Side-chain swaps in a nanobody against a YcgL domain-containing protein

The target is a YcgL domain-containing protein from Pseudomonadota.

Target sequence: MKCAVYRSNKKEGAYVYCADGFRLSELPDELQVMLGACEMVMNLQLDEHQKLGREDIQKVRQNLKQQGYHLQMPAKESIGVIEFN

Starting nanobody, numbered sequentially along the chain: QVQLQESGGGLVQAGGSLRLSCAASGHTDNILNMGWFRQAPGKEREFVGAIFWFSGRTSYADSVKDRFTISRDNAKNTVYLEMNNLKPEDTAVYYCAAAEIYSDRLGPPEEYDYWGQGTQVTVSS

This is the structural model for those sequences.
């Protein structure tokens, strides 16, 4: 399963995976507003055994099949949950 | 981990108005939408309305569409429910909910990851 990975310039740390042939303009309008301009950062060949760091490969593959994209929101900083500023 | 706290509930006469608030705290950066639900005694939790966090676009249940308004104050991480022309059938515990997963289906409660404890609204005739 091929996909393109884009990084949001507006929402720091957010990425979107797009299935082959899926264009960023086909994202839901609400997500386009949040993500703003995006830059392609890589192409991936996803298989069932590939690891994606913090993402669940099965969930990513399911979203790509069902809706054509997968949104990866910025990591929640575990230190930031308990930090006092 | 997100904490939601409703406020602004109370007793009001039919035809009156009330504004509820829901303050979000904790890891709020990934909230994509927020919703309002209500539950009357002996009934299932009912969708009232929701707001998409980044666009500000709103959606409402038909029963409240012309009477209730949802708005957001980005600086305060707070959403509001302005309720006008209240009716006795609006009596319920009102809950705020937040979602970190995008869905364009705003009505199902299972689309929401975090819930407040609720605030009572009572509309007397």
């Amino acid at each position: 399963m091929k996909c393109a990975v884009y990084r949001s310039n507006k929402k720091e740390g957010a990425y979107v995976y797009c299935a082959d042939g899926f264009r960023l303009s086909e994202l839901p309008d609400e997500l386009q507003v949040m993500l703003g301009a995006c830059e392609m950062v890589m192409n991936l060949q996803l298989d069932e055994h590939q690891k994606l760091g913090r993402e669940d490969i099965q969930k990513v593959r399911q979203n790509l099949k069902q809706q054509g994209y997968h949104l990866q929101m910025p990591a929640k900083e575990s230190i930031g949950v308990i930090e006092f500023n | 981990q997100v904490q939601l706290q409703e406020s602004g509930g109370g007793l009001v006469q039919a035809g009156g108005s009330l504004r509820l608030s829901c303050a979000a705290s904790g890891h709020t950066d990934n909230i994509l939408n927020m919703g309002w639900f209500r539950q009357a005694p002996g009934k299932e939790r009912e969708f009232v309305g929701a707001i998409f966090w980044f666009s500000g676009r709103t959606s409402y249940a038909d029963s409240v569409k012309d009477r209730f308004t949802i708005s957001r104050d980005n600086a305060k991480n707070t959403v509001y429910l302005e309720m006008n022309n209240l009716k006795p059938e609006d009596t319920a515990v009102y809950y705020c909910a937040a979602a970190e997963i995008y869905s364009d289906r705003l009505g199902p409660p299972e689309e929401y990851d975090y819930w407040g404890q609720g605030t009572q609204v009572t509309v007397s005739s």

All structures are computed models of target and binder, and all binding outcomes are predictions drawn from them rather than measurements.

1. The first design makes the swap L32→I in the binder's CDR1, where leucine rests against the target's M34 and M73. The swap is predicted to render the binder no more or less sticky toward the target. The variant cannot be placed reliably, so its contacts are unknown, but a hydrophobic side chain of equal size plausibly suits the two methionines. The starting design remains the current lead.

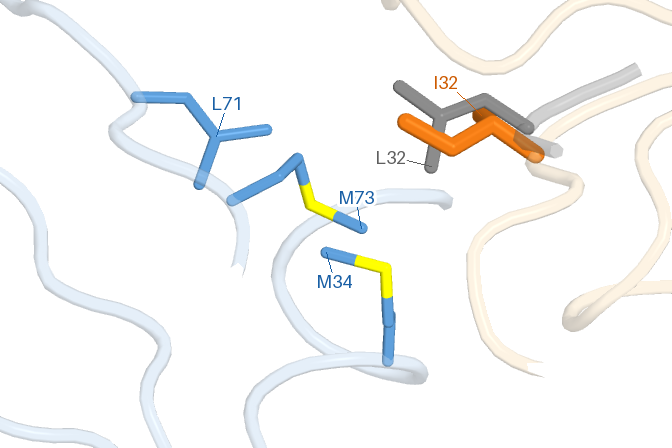
Binder swap L32→I beside target M34, L71 and M73, with the old side chain gray, the new one orange and target residues blue. Here and below, any dashes link polar atoms that lie close in one sampled model; the text counts only contacts that most of the models share.

2. Y102→L changes a CDR3 tyrosine that lies against the target's P28, in a loop, and L31, in a helix. The predicted outcome for engagement of the target is a loss, and the swap is dropped. No dependable binding geometry emerges. Leucine is hydrophobic but lacks both the flat ring and the hydroxyl, either of which may matter here.

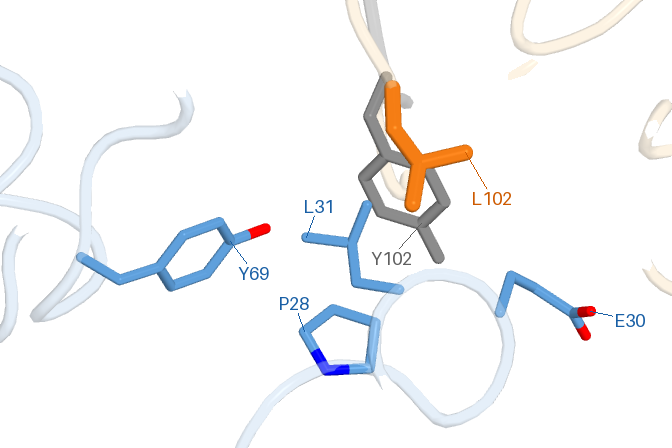
Binder swap Y102→L with target P28, E30, L31 and Y69.

3. N30→D alters a CDR1 asparagine that touches the target's M73 and hydrogen bonds to the backbone of target P74. Calculations indicate that the swap disfavors complex formation, so the current lead stands. The variant's placement is uncertain. A proline backbone can only accept a hydrogen bond, and aspartate, though shaped like asparagine, probably fails because it has none to donate.

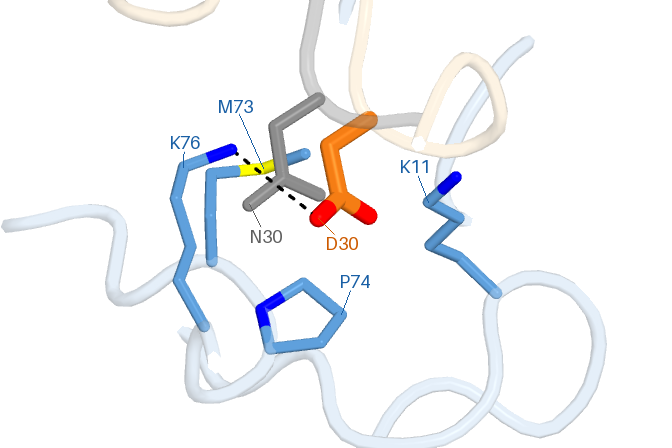
Binder swap N30→D with target K11, M73, P74 and K76.

4. Y102→D and Y114→S replace two CDR3 tyrosines, the first covering target P28 and L31, the second only grazing target K76. In the model, the pair renders the binder less sticky, and neither swap is kept. The complex is too poorly defined to give contacts. A charge against a nonpolar patch is a likely cost, although the two effects cannot be separated.

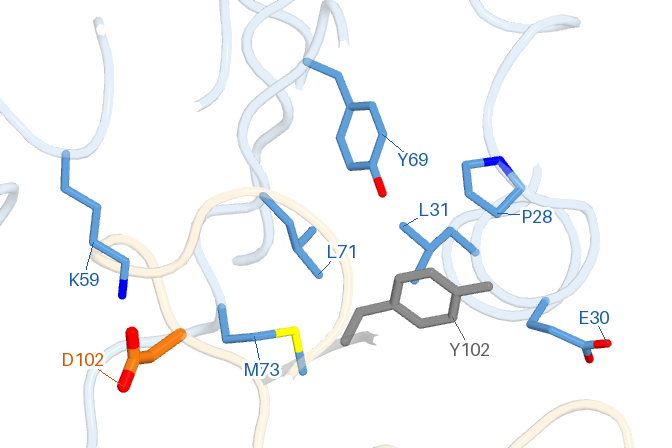
Binder swap Y102→D, laid onto the earlier design's pose, with target residues including P28, E30 and L31.

5. F54→L changes a CDR2 phenylalanine that contacts M34 on the target's helix. The computed outcome for engagement is essentially no change, and the current lead is retained. The binder shifts, and its L54 meets target E30 and M34. Binder I101 now reaches target K59, while binder Y102 hydrogen bonds to target E30 and, through backbone, to Q67. In exchange, binder D29, L32 and F52 lose their respective contacts with target K11, M34 and E30. The gains and losses appear to cancel.

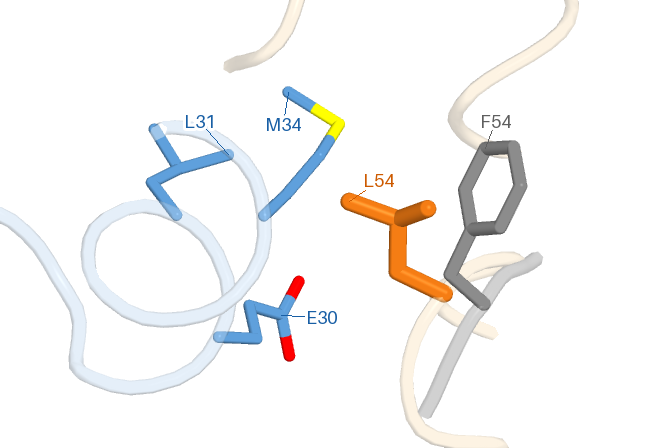
Binder swap F54→L, with the old binder laid onto the new pose, beside target E30, L31 and M34.

6. This design combines D29→T in CDR1 with F52→V in CDR2. Binder D29 makes a backbone hydrogen bond to target K11, and binder F52 leans on target E30. Calculations indicate that the combination disfavors complex formation, and it is discarded. No reliable arrangement is found. Valine may be too short to replace the ring, but the threonine could also contribute.

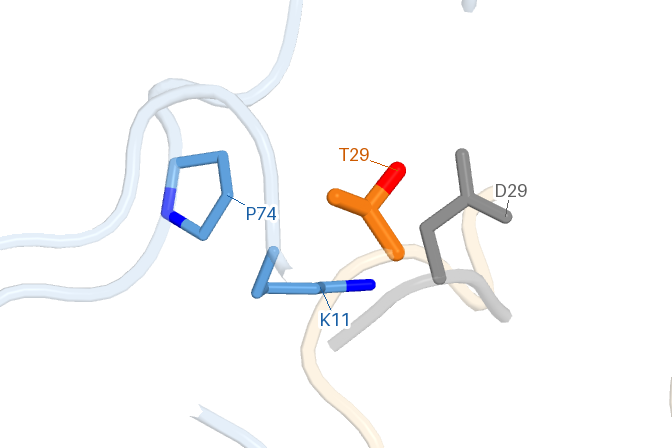
Binder swap D29→T, laid onto the earlier design's pose, with target K11 and P74.

7. F54→S returns to the CDR2 ring that touches target M34. The swap is expected to make the binder less sticky and is not adopted. Its new contacts cannot be established. Since leucine is tolerated here and serine is not, the position seems to need enough nonpolar bulk to reach the methionine.

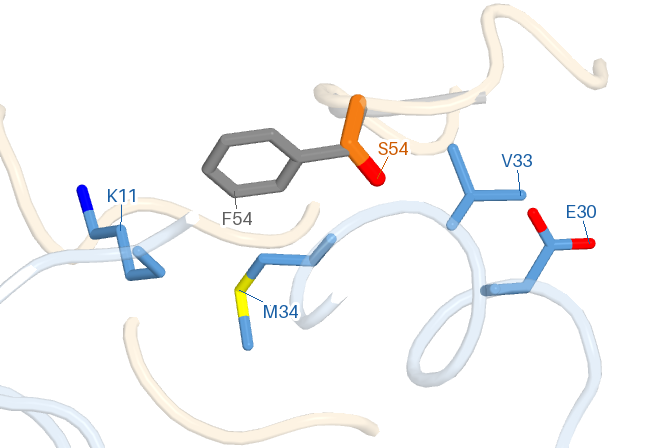
Binder swap F54→S, laid onto the earlier design's pose, with target K11, E30, V33 and M34.

8. F52→Y changes the CDR2 ring lying against target E30, and D113→Q changes a CDR3 residue with no persistent target contact. The predicted outcome for engagement is an improvement, and this design becomes the current lead. Binder Y52 still rests on target E30, and binder Q113 remains out of steady contact. A more polar ring beside glutamate or the removal of a negative charge could help, but the contacts do not explain the gain or assign it to either swap.

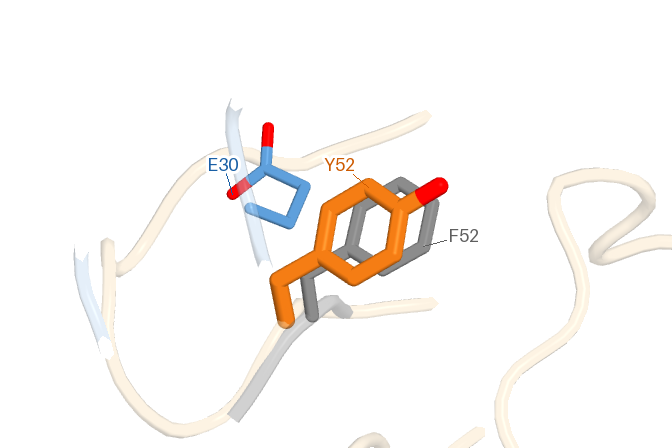
Binder swap F52→Y with target E30.

9. Y114→R replaces a CDR3 tyrosine that, in the current lead, hydrogen bonds to target K76. Calculations indicate that the swap disfavors complex formation, so tyrosine stays. The model cannot position the variant with confidence. Arginine may repel the lysine and disturb its salt bridge with binder E100.

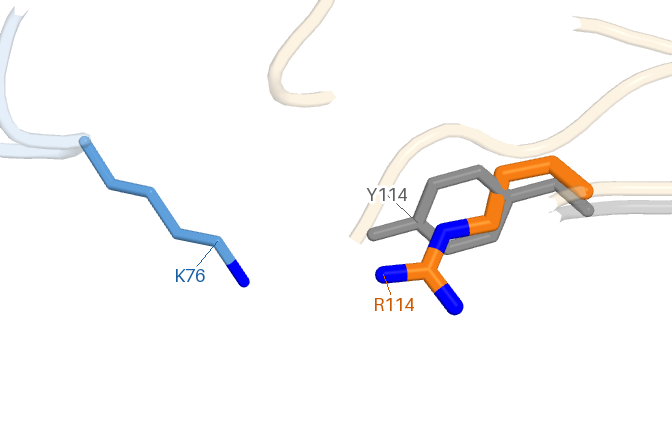
Binder swap Y114→R with target K76.

10. N30→Y and L32→R change two CDR1 residues that both touch target M73. The asparagine also bonds to the backbone of target P74, and the leucine also contacts target M34. Together the swaps are predicted to render the binder far less sticky, and both are dropped. No well-defined complex results. A bulky ring in place of the amide and a charge between two methionines are each plausible causes.

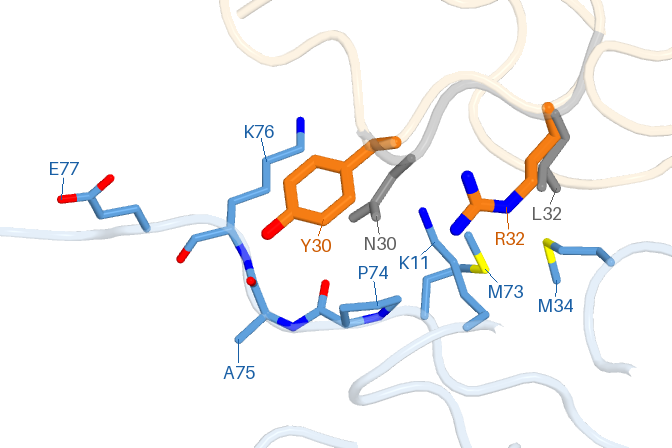
Binder swaps N30→Y and L32→R, laid onto the earlier design's pose, with target residues including M34, M73 and P74.

11. D29→N alters the CDR1 aspartate that makes a backbone hydrogen bond to K11, in a target loop. The computed outcome for engagement is an improvement, and the swap joins the current lead. Binder N29 keeps the backbone bond and adds a side-chain hydrogen bond to the same lysine. That bond is the likely source of the gain. Aspartate might seem the natural partner for lysine, but it forms no salt bridge here, and the neutral amide apparently fits better.

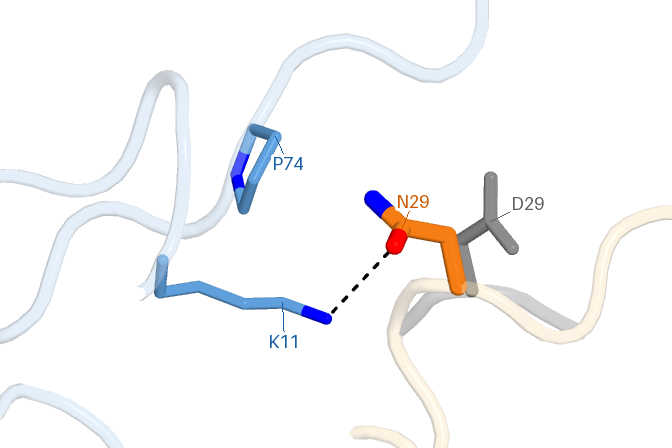
Binder swap D29→N with target K11 and P74.

12. F54→Y adds a hydroxyl to the CDR2 ring on target M34, while Y114→F removes the CDR3 hydroxyl from a residue bonded to target K76. Calculations indicate that the pair favors complex formation, and both swaps are carried forward. Binder Y54 keeps the M34 contact, touches and forms a backbone hydrogen bond with target E30, and hydrogen bonds to target K11. Binder F114 only brushes target K76. The added contacts suggest that position 54 drives the gain, though neither swap is tested alone.

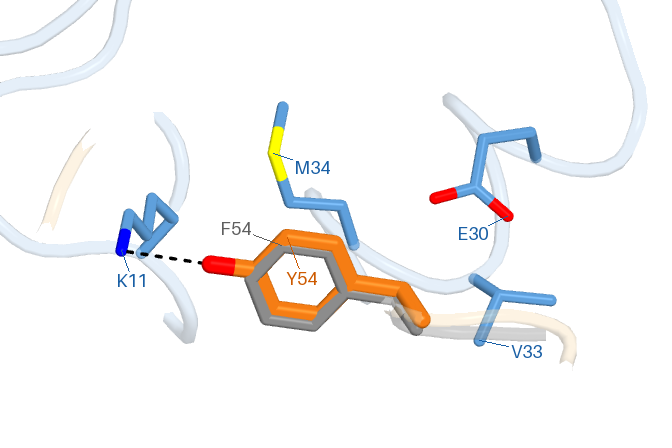
Binder swap F54→Y with target K11, E30, V33 and M34.

13. N30→K revisits the CDR1 asparagine that contacts target M73 and the backbone of target P74. In the model, the swap renders the binder much less sticky, and the current lead is unchanged. Binder K30 still touches M73 but loses the bond to P74, and the binder moves. Binder N29 also loses a hydrogen bond to target K11, and binder E100 its salt bridge with target K76. The short amide seems to hold the binder in a position that supports these other contacts.

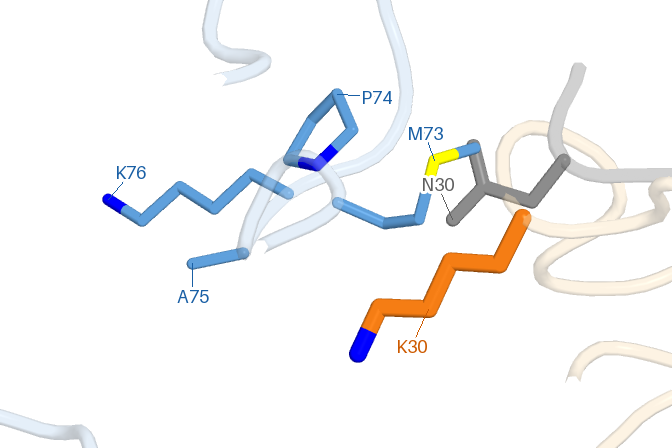
Binder swap N30→K with target M73, P74, A75 and K76.

14. Y102→F removes only the hydroxyl from the CDR3 tyrosine, which now lies against target P28, E30 and L31. The predicted outcome for engagement is a large loss, and tyrosine is retained. Binder F102 touches the same three residues, so the contacts do not account for the result. The hydroxyl evidently matters, and the ring alone appears insufficient.

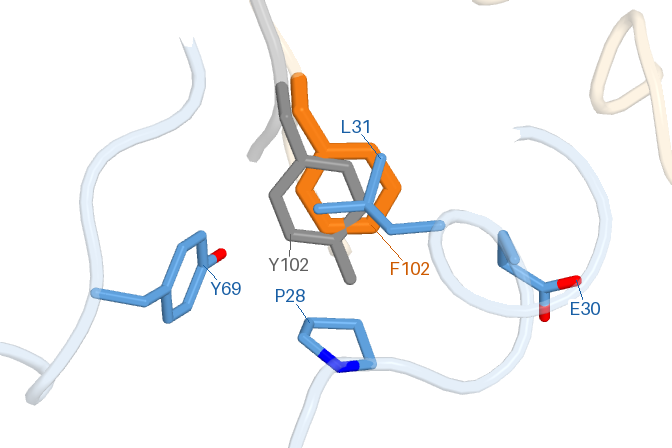
Binder swap Y102→F with target P28, E30, L31 and Y69.

15. S55→K changes a CDR2 serine that sits against target E30 and hydrogen bonds to it through both backbone and side chain. Calculations indicate that the swap strongly disfavors complex formation, and it is set aside. The variant has no trustworthy placement. Although lysine complements glutamate in charge, it is probably too long to reproduce the serine's close bonding.

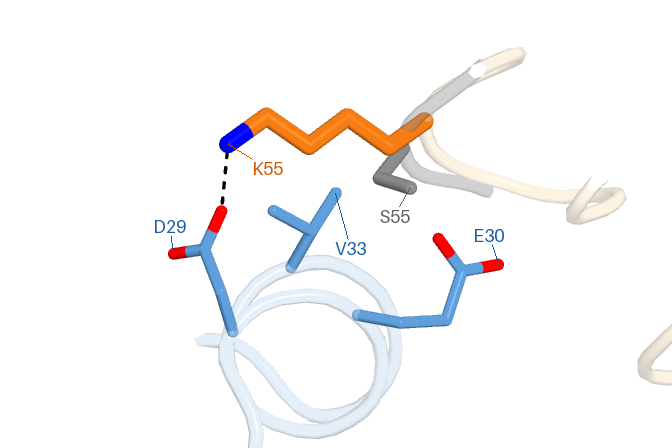
Binder swap S55→K with target D29, E30 and V33.

16. W53→Q and S55→D both fall in CDR2, where the tryptophan only skims target E30 and the serine is hydrogen bonded to it. The pair is expected to make the binder far less sticky, and neither swap is kept. The new contacts are unresolved. Aspartate would put a negative charge against the glutamate, a likely penalty, while the effect of the glutamine is unknown.

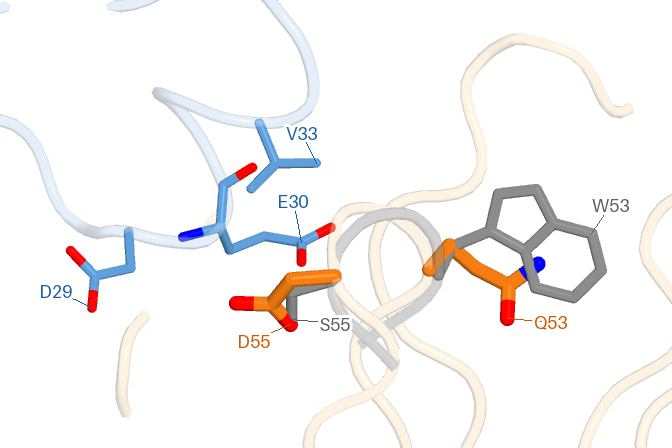
Binder swaps W53→Q and S55→D, laid onto the earlier design's pose, with target D29, E30 and V33.

17. N30→S and Y102→S replace the CDR1 amide at target M73 and P74 and the CDR3 ring at target P28, E30 and L31. The computed outcome for engagement is a large loss, leaving the current lead in place. The complex is again ill defined. Serine is probably too short at one or both sites, each of which has already proved sensitive to single swaps.

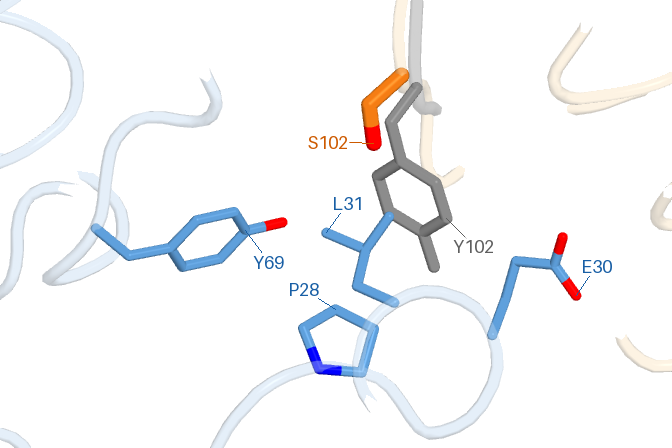
Binder swap Y102→S, laid onto the earlier design's pose, with target P28, E30, L31 and Y69.

18. Y54→Q accompanies Y102→F. Binder Y54 links target K11, E30 and M34, while binder Y102 covers target P28, E30 and L31. Calculations indicate that the pair strongly disfavors complex formation, and it is discarded. No settled geometry is obtained. Because Y102→F alone causes a large predicted loss, the design says little about glutamine at position 54, except that it provides no rescue.

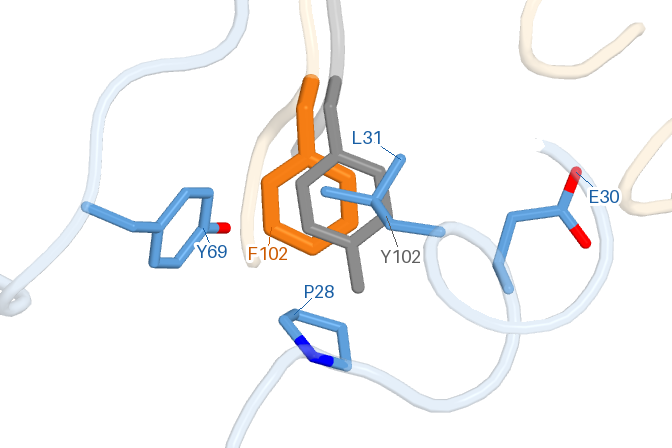
Binder swap Y102→F, laid onto the earlier design's pose, with target P28, E30, L31 and Y69.

19. W53→N replaces the CDR2 tryptophan in marginal contact with target E30, and G107→A changes a CDR3 glycine with no lasting target contact. The pair is predicted to render the binder stickier, and the design becomes the current lead. Binder N53 makes a backbone hydrogen bond to target E30, binder Y54 gains contact with target V33, and binder A107 has no steady partner. The smaller residue may let CDR2 settle against the helix, or alanine may stiffen CDR3, but neither effect is isolated.

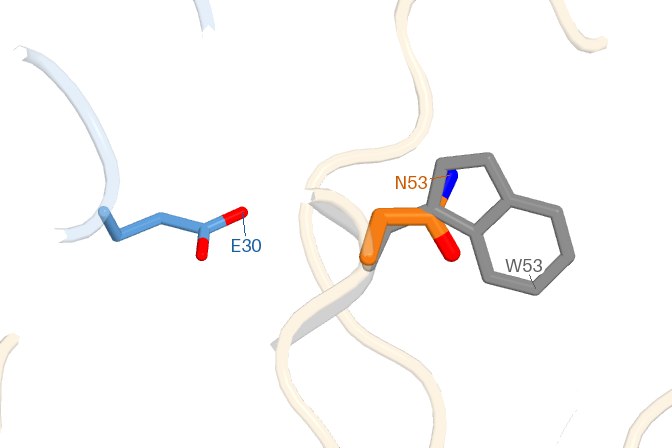
Binder swap W53→N with target E30.

Design 19 is the best overall, carrying D29→N, F52→Y, W53→N, F54→Y, G107→A, D113→Q and Y114→F. It is predicted to bind far better than the starting nanobody, with moderate confidence in the modeled interface.

Final sequence: QVQLQESGGGLVQAGGSLRLSCAASGHTNNILNMGWFRQAPGKEREFVGAIYNYSGRTSYADSVKDRFTISRDNAKNTVYLEMNNLKPEDTAVYYCAAAEIYSDRLAPPEEYQFWGQGTQVTVSS

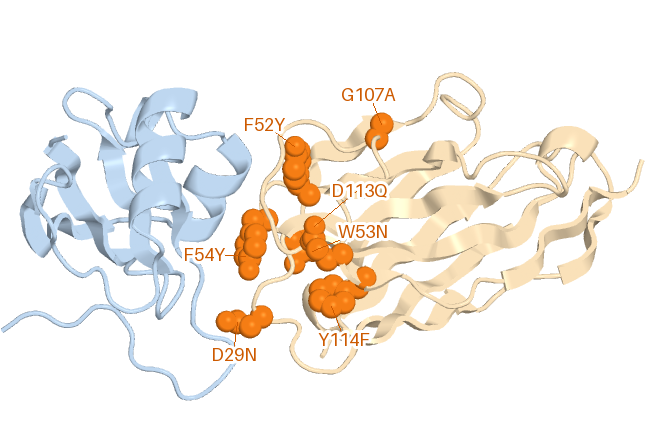
The whole final complex, with the target pale blue, the binder pale orange and side chains that differ from the start as orange spheres.

The predictions favor a binder that surrounds E30 on the target's helix with uncharged CDR2 residues: a ring at 52, backbone hydrogen bonds from 53 to 55, and a small serine hydroxyl at 55. Binder position 54 appears to need nonpolar bulk for target M34, and tyrosine there also reaches target V33 and K11. Binder position 102 favors tyrosine specifically, over target P28, E30 and L31.

Along the target's loops, the predictions favor asparagine at binder 29 for K11 and at binder 30 for M73 and the P74 backbone. Leucine or isoleucine suits binder 32, beside target M34 and M73. Binder E100 provides the salt bridge to target K76, although it is never varied. The individual value of the swaps at binder 52, 53, 107, 113 and 114 remains uncertain, since each arrives with a partner.

The predictions argue against replacing binder N30, S55 or Y102, even with close analogs such as aspartate at 30 or phenylalanine at 102. They also disfavor serine at binder 54 and arginine at binder 114. Throughout, a well-placed neutral hydrogen bond tends to fare better than a newly introduced charge, even one that looks complementary to the target.